A binder for this site on the PTS EIIA type-1 domain-containing protein from Lactobacillales faces a mixed chemical problem. Hydrophobic side chains lie close to acidic ones and to exposed backbone, so covering the greasy surface risks burying polar groups without partners. All structures and binding outcomes described here are computed, and none comes from an experiment.

Target sequence: MFNLFKNDKGAPFYAPSNGRLINITQISDPVFSSKMLGDGYGIEPSDGDIYAPIYGKVTTVFPTKHAIGLVTKSGDEVLVHIGIDTVELAGKPFQVFVQVGDKVSPKHKIAHVDLNMLDRLEKPKTIIVVYTNRQTEAVFDEIKAKEVVVGEEIGKIN

Starting minibinder, 64 residues: DEDARPRFLLSKLIGEDEDGNPEEFDIYLNLEGMTAKEKKEAVREARKKFPEMVFTPLSEDEEQ

A model of the two together, with the target as the first chain:
């Protein structure tokens, strides 16, 4: 196939976990649902295995392991935040399998969370993906609740 | 309506990985449409989410 003038339609983003995809405005914490940290989406996970939601590279692993910063090939900064109010758990529920500089893809497991521990501690389990250096995008507003599997393409951001 | 467009306030958060390597990861707070009281509360709540990071306010309304 000849493709000299390939026009990129944007960078795809994917489900980081199995579960129920929700619009970011449905997240129970207004710090996230107000989009003040950026636009994105949430997953109510059915299991604790967390995969990269984009093709890119790890830029940070937070000391408390509740969040991981990534960058896409086009330079978008993406935060993967595990649960809500989980920073105060000092890393106890989390295992992180990546380090700064690692290349990642939607097939790359980046973390594991002990969902049973979050339930016992009464912490919301929502996995939150936020584009932190970008303006609000219409593609996220179009997200409707549905069941997804890890690595499923959710949409593309231009 | 131009007055309804989002306005962004820049906040630069700097973190470290588990091994102590310095990281830079930017979170730009969008406080558009908030009153001064709402902005102070929103910034306070955001700082609670990221206690490991330095918050750098861009306006006097965001300083505590």
């Amino acid at each position: 196939m000849f493709n000299l003038f390939k026009n990129d339609k944007g960078a795809p983003f994917y489900a980081p976990s199995n579960g129920r995809l929700i619009n970011i405005t449905q997240i129970s914490d207004p710090v996230f649902s107000s989009k003040m940290l950026g636009d994105g989406y949430g997953i109510e996970p059915s299991d604790g295995d967390i995969y990269a939601p984009i093709y890119g590279k790890v830029t940070t692993v937070f000391p408390t392991k509740h969040a991981i910063g990534l960058v896409t090939k086009s330079g978008d900064e993406v935060l993967v935040h595990i649960g809500i109010d989980t920073v105060e758990l000092a890393g106890k529920p989390f295992q992180v399998f990546v380090q700064v500089g690692d290349k990642v893809s939607p097939k790359h497991k980046i973390a594991h969370v002990d969902l049973n521990m979050l339930d016992r501690l009464e912490k919301p389990k929502t996995i939150i993906v936020v584009y932190t250096n970008r303006q609000t995008e219409a593609v996220f507003d179009e997200i409707k609740a549905k069941e997804v599997v890890v690595g499923e393409e959710i949409g593309k951001i231009n | 309506d131009e007055d309804a467009r989002p306005r962004f306030l820049l906040s630069k958060l700097i973190g470290e990985d588990e091994d102590g390597n310095p990281e830079e990861f930017d979170i730009y707070l969008n406080l558009e449409g908030m009153t001064a009281k709402e902005k102070k509360e929103a910034v306070r709540e955001a700082r609670k989410k990221f206690p490991e990071m330095v918050f750098t306010p861009l306006s006097e309304d965001e300083e505590q």

The binder meets the target mainly through its second strand, its helix and the loop after that helix. Each step makes mutations in the template, meaning the best binder so far, and is compared with it.

Step 1, D26→N + E32→K + A36→L + E52→D, is predicted to weaken binding greatly. In the template, the D26 backbone hydrogen-bonds to target E77 and T132, while loop residue E52 rests on target P63 and hydrogen-bonds to T64. A shorter aspartate may not reach, but the variant cannot be placed reliably, and any of the mutations could be responsible.

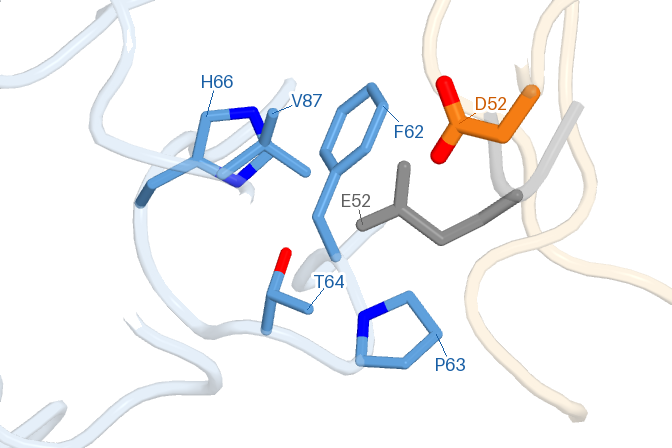
E52→D overlaid on the template's pose, with the old side chain gray, the new one orange, and target residues including F62, P63 and T64 blue. Dashes in these pictures mark polar contacts in a single prediction; the text goes by what most predictions agree on, which may be fewer bonds.

Step 2, E16→T + E52→N, also comes out far behind in the prediction. Binder E16 has no stable partner on the target, so suspicion falls on position 52. Asparagine loses the charge and, like aspartate, is shorter than glutamate, which suggests that reach matters.

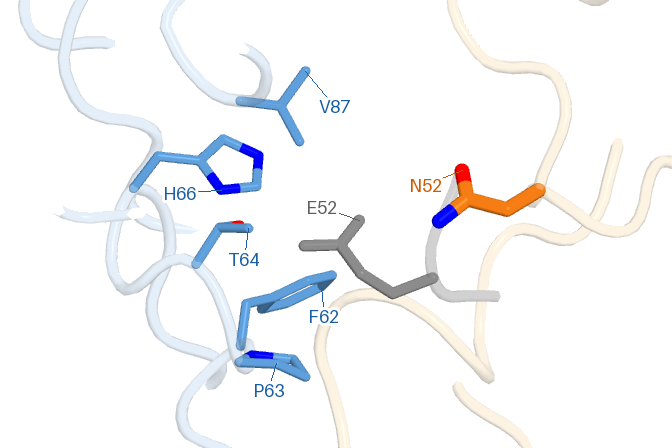
E52→N overlaid on the template's pose, near target F62, P63 and T64.

Step 3, F25→D + A46→L, gives a poorer predicted binder. The template's F25, on the second strand, nestles against target T60, G69, E77, V78, L79 and T132. Aspartate would remove that packing and bring a negative charge toward E77. Binder A46 only grazes target V31 and M36, though leucine could crowd them.

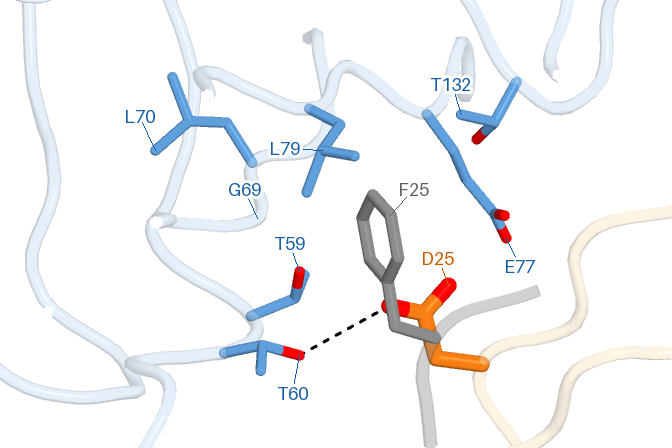
F25→D among target T60, G69, E77 and L79.

With F25→L + K48→Q in step 4, the modelled interaction gets weaker. Helix residue K48 only brushes target V87, making position 25 the likelier cause. Leucine is hydrophobic too, but probably cannot replace the broad, flat face of the ring.

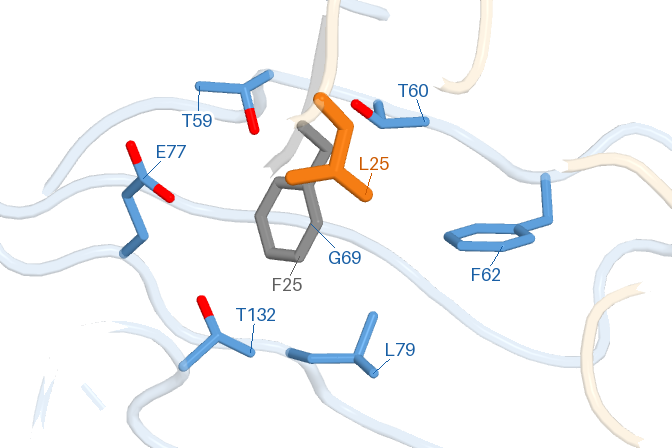
F25→L beside target T60, F62, E77 and L79.

Step 5, D26→N + N30→A, is predicted to strengthen binding greatly and becomes the template. Both strand positions keep their backbone hydrogen bonds, 26 to target E77 and T132, and 30 to target M36. Binder Y28 gains packing against target Q135, as does binder L31 against M36, while E52 loses its hydrogen bond to target T64. Removing a negative charge near E77 plausibly eases repulsion. Neither mutation is tested alone, however, and D26→N was not enough in the combination of step 1.

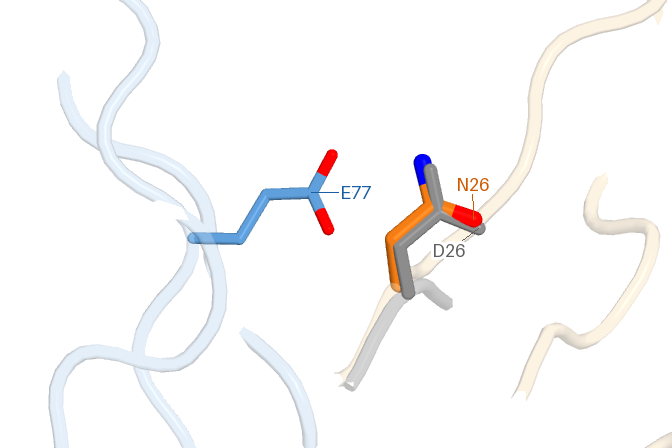
D26→N next to target E77.

Step 6, A4→L + A30→L + L31→M + K48→E, scores far below the new template. Binder A30 and L31 both lie against target M36, so reshaping them together may spoil that fit. Binder A4 and K48 make only glancing contacts, but their part cannot be excluded.

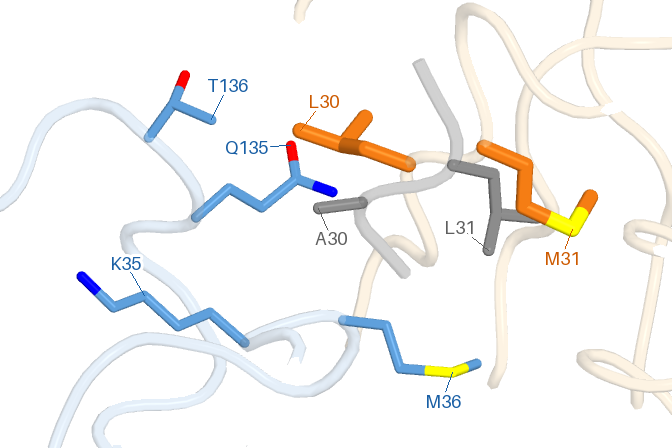
A30→L + L31→M overlaid on the template's pose, near target K35, M36 and Q135.

Step 7, E2→P + F25→Q, yields a much poorer predicted binder. Binder E2 makes no lasting contact, whereas F25 sits against target V78, L79 and their neighbours. Glutamine would put a polar amide there, probably shedding water with little packing in return.

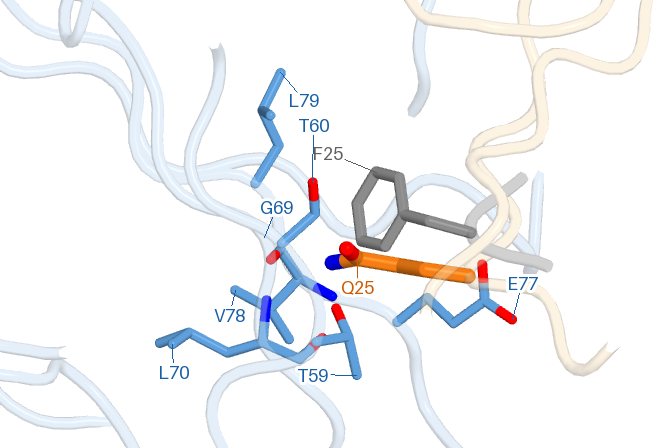
F25→Q overlaid on the template's pose, among target T60, E77, V78 and L79.

In step 8, R7→N + K12→W, the modelled interaction gets much weaker. Both positions are on the binder's first strand, where K12 leans on target T60 and R7 skims target Q135. Rigid tryptophan may not fit where flexible lysine does, and losing two positive charges may hurt near the target's acidic residues.

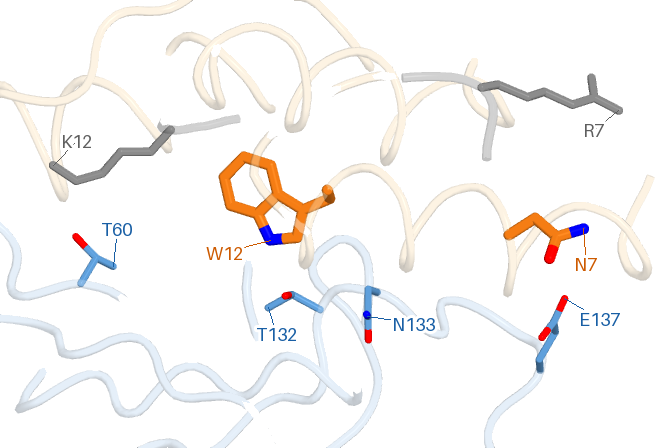
K12→W + R7→N overlaid on the template's pose, with target T60, T132, N133 and E137.

Step 9, E24→Y + Y28→F + E52→D + V54→T, comes out far behind in the prediction. Binder Y28 pairs its backbone with target T132 and lies against N133 and Q135, polar surroundings that may favor its hydroxyl. E52, resting on target F62 and P63, is shortened again. Binder E24 and V54 have little or no contact, and the effects cannot be separated.

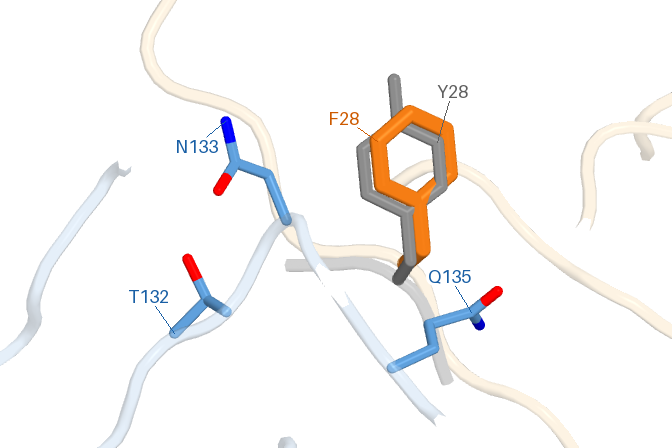
Y28→F overlaid on the template's pose, beside target T132, N133 and Q135.

Step 10, P6→Y + K12→E + F25→L + N26→D, is predicted to weaken binding sharply. It removes the ring at 25, restores the acid near target E77, and reverses a charge that lies against target T60. Poorer packing and added repulsion are both plausible.

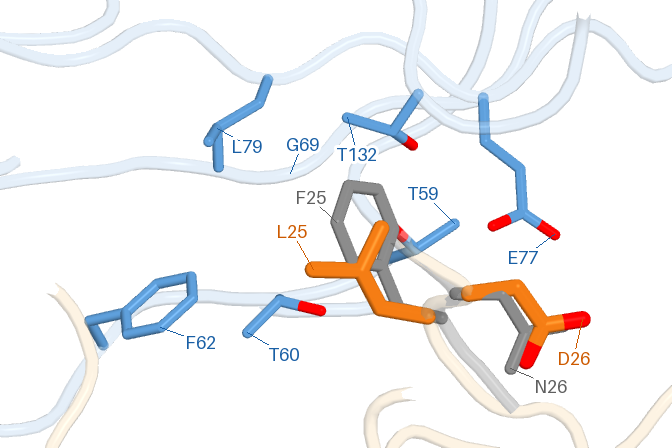
F25→L + N26→D with target T60, E77, L79 and T132.

Step 11, A4→Q + F25→W + I27→N + A30→F, scores far below the template. Three mutations fall on the second strand. Asparagine would take away the hydrophobic contact of I27 with target L37 and T132, while the larger rings may overfill the spaces beside target L79 and M36.

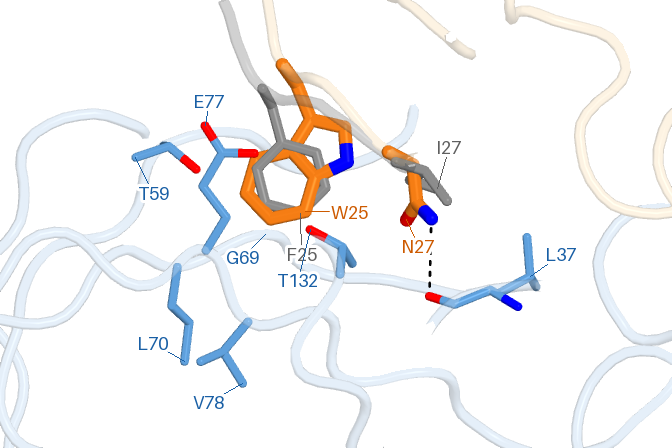
F25→W + I27→N near target L37, E77, V78 and T132.

Step 12, A36→L + E63→L, makes a much poorer predicted binder. Neither the binder's helix residue A36 nor its tail residue E63 touches the target consistently, so the contacts do not explain this result.

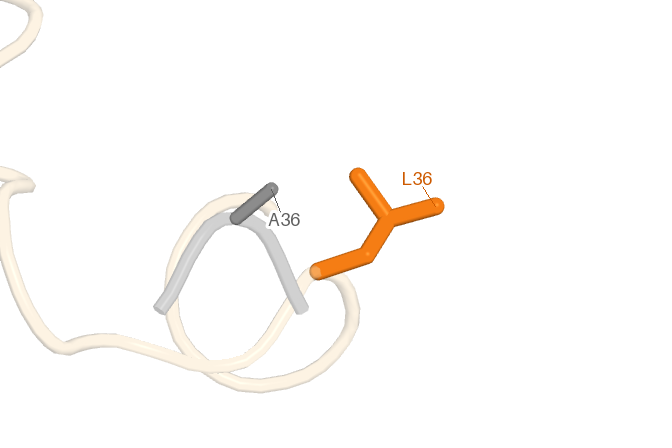
A36→L overlaid on the template's pose, with no target residue close enough to draw.

With K48→E + P51→K in step 13, the modelled interaction gets far weaker. Binder P51, just past the helix, rests on target V87, which K48 only brushes. Lysine would trade a compact, rigid ring for a flexible charged chain, possibly loosening the loop that also carries F50 and E52.

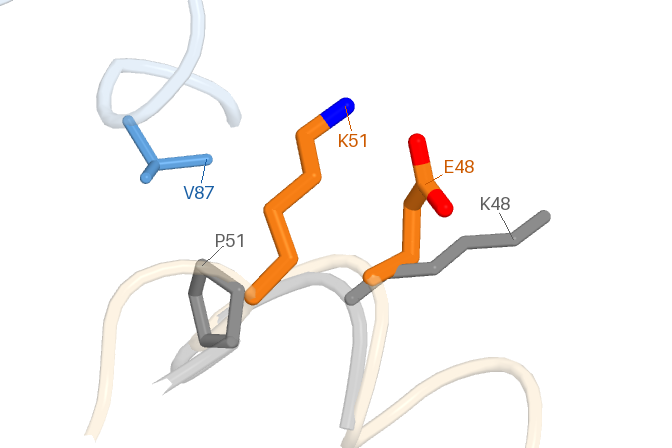
P51→K + K48→E beside target V87.

Step 14, F25→Y + A42→W, comes out far behind in the prediction. Tyrosine keeps the ring but adds a hydroxyl that may find no room or partner near target V78 and L79. On the helix, little A42 sits directly against target M36, where tryptophan could clash. Either might account for the loss.

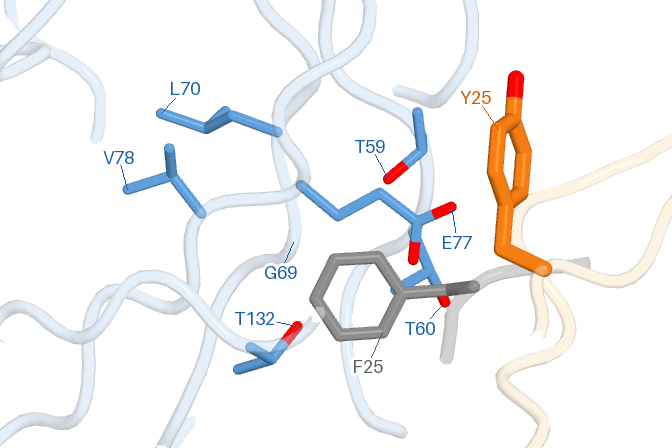
F25→Y overlaid on the template's pose, among target T60, G69, E77 and V78.

Step 15, P6→S + A30→N + S59→P + E63→L, is a better predicted binder and becomes the template. Position 30 returns to asparagine, keeping its backbone hydrogen bond with target M36 but no longer packing there. Binder L29 now lies against M36, and Y28 gains a hydrogen bond to target Q135. Meanwhile, binder K49 loses a backbone hydrogen bond to target H66, and F50 loses contact with target F62 and H81. The other three mutations are in loops without lasting target contacts, so the gain may reflect a subtle reseating that no single mutation can claim.

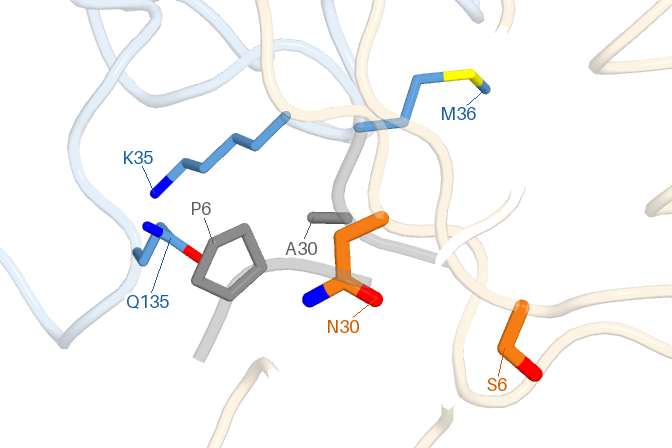
A30→N + P6→S with target K35, M36 and Q135.

Step 16, F25→Y + Y28→S + L29→W + K49→F, is predicted to weaken binding greatly. Helix residue K49 forms salt bridges with target D29 and D85 and lies along V31 and F32. Phenylalanine could supply hydrophobic surface but no charge. The strand mutations also alter contacts with target L79, Q135 and M36, so there are several possible causes.

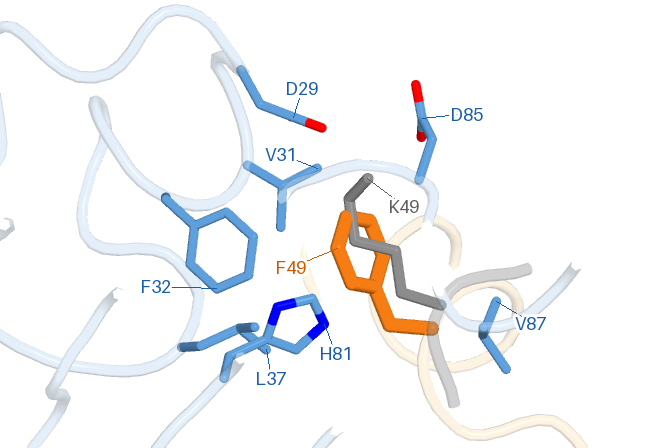
K49→F among target D29, V31, F32 and D85.

Step 17, K37→E + E52→D + F55→I + L63→E, scores far below the template. Of these binder residues, only E52 steadily touches the target, at F62 and P63. Lost reach again fits the outcome, although the other mutations could disturb the binder's own fold.

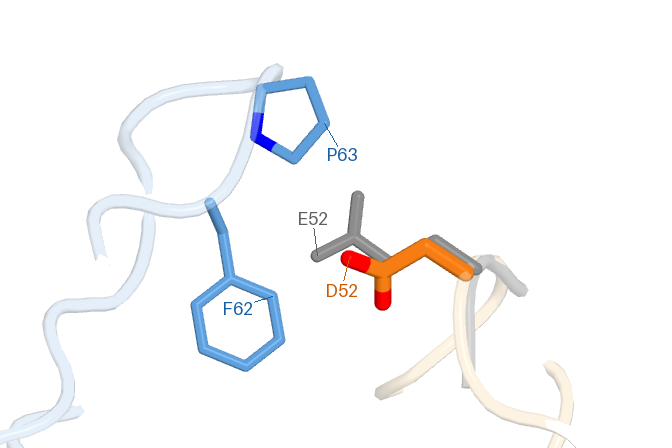
E52→D overlaid on the template's pose, beside target F62 and P63.

The best design is the one from step 15, a far better predicted binder than the start, with a confidently modelled interface. It carries P6→S + D26→N + S59→P + E63→L.

Final sequence: DEDARSRFLLSKLIGEDEDGNPEEFNIYLNLEGMTAKEKKEAVREARKKFPEMVFTPLPEDELQ

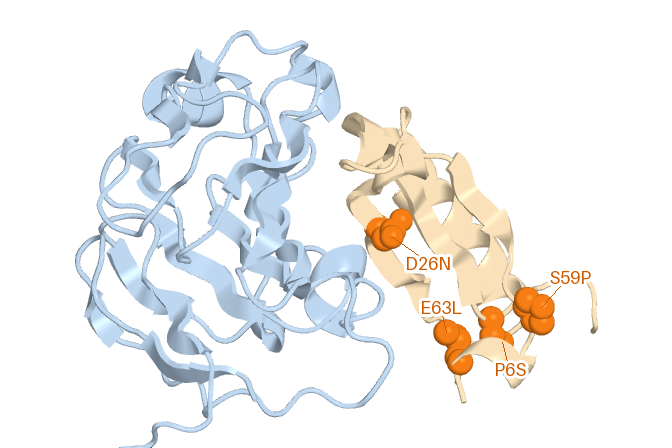
The final complex, with the target pale blue, the binder pale orange, and side chains that differ from the start as orange spheres.

The predictions favor a binder whose second strand hydrogen-bonds through its backbone at positions 26, 28 and 30 to target E77, T132 and M36. Along that strand they favor phenylalanine at 25, neutral asparagine at 26, hydrophobic side chains at 27 and 29, and tyrosine at 28, with either alanine or asparagine accepted at 30. The best model also places binder L31 and a small A42 against target M36, K12 against target T60, and K49 between target D29 and D85. Its loop from F50 to M53 covers target L37, L79, V87, F62 and P63.

Because the mutations always come in groups, the warnings are inferences. The predictions disfavor replacing F25 with anything tried, shortening E52, adding bulk around target M36, putting an acid beside target E77, and giving up P51 or the positive charges at 12 and 49.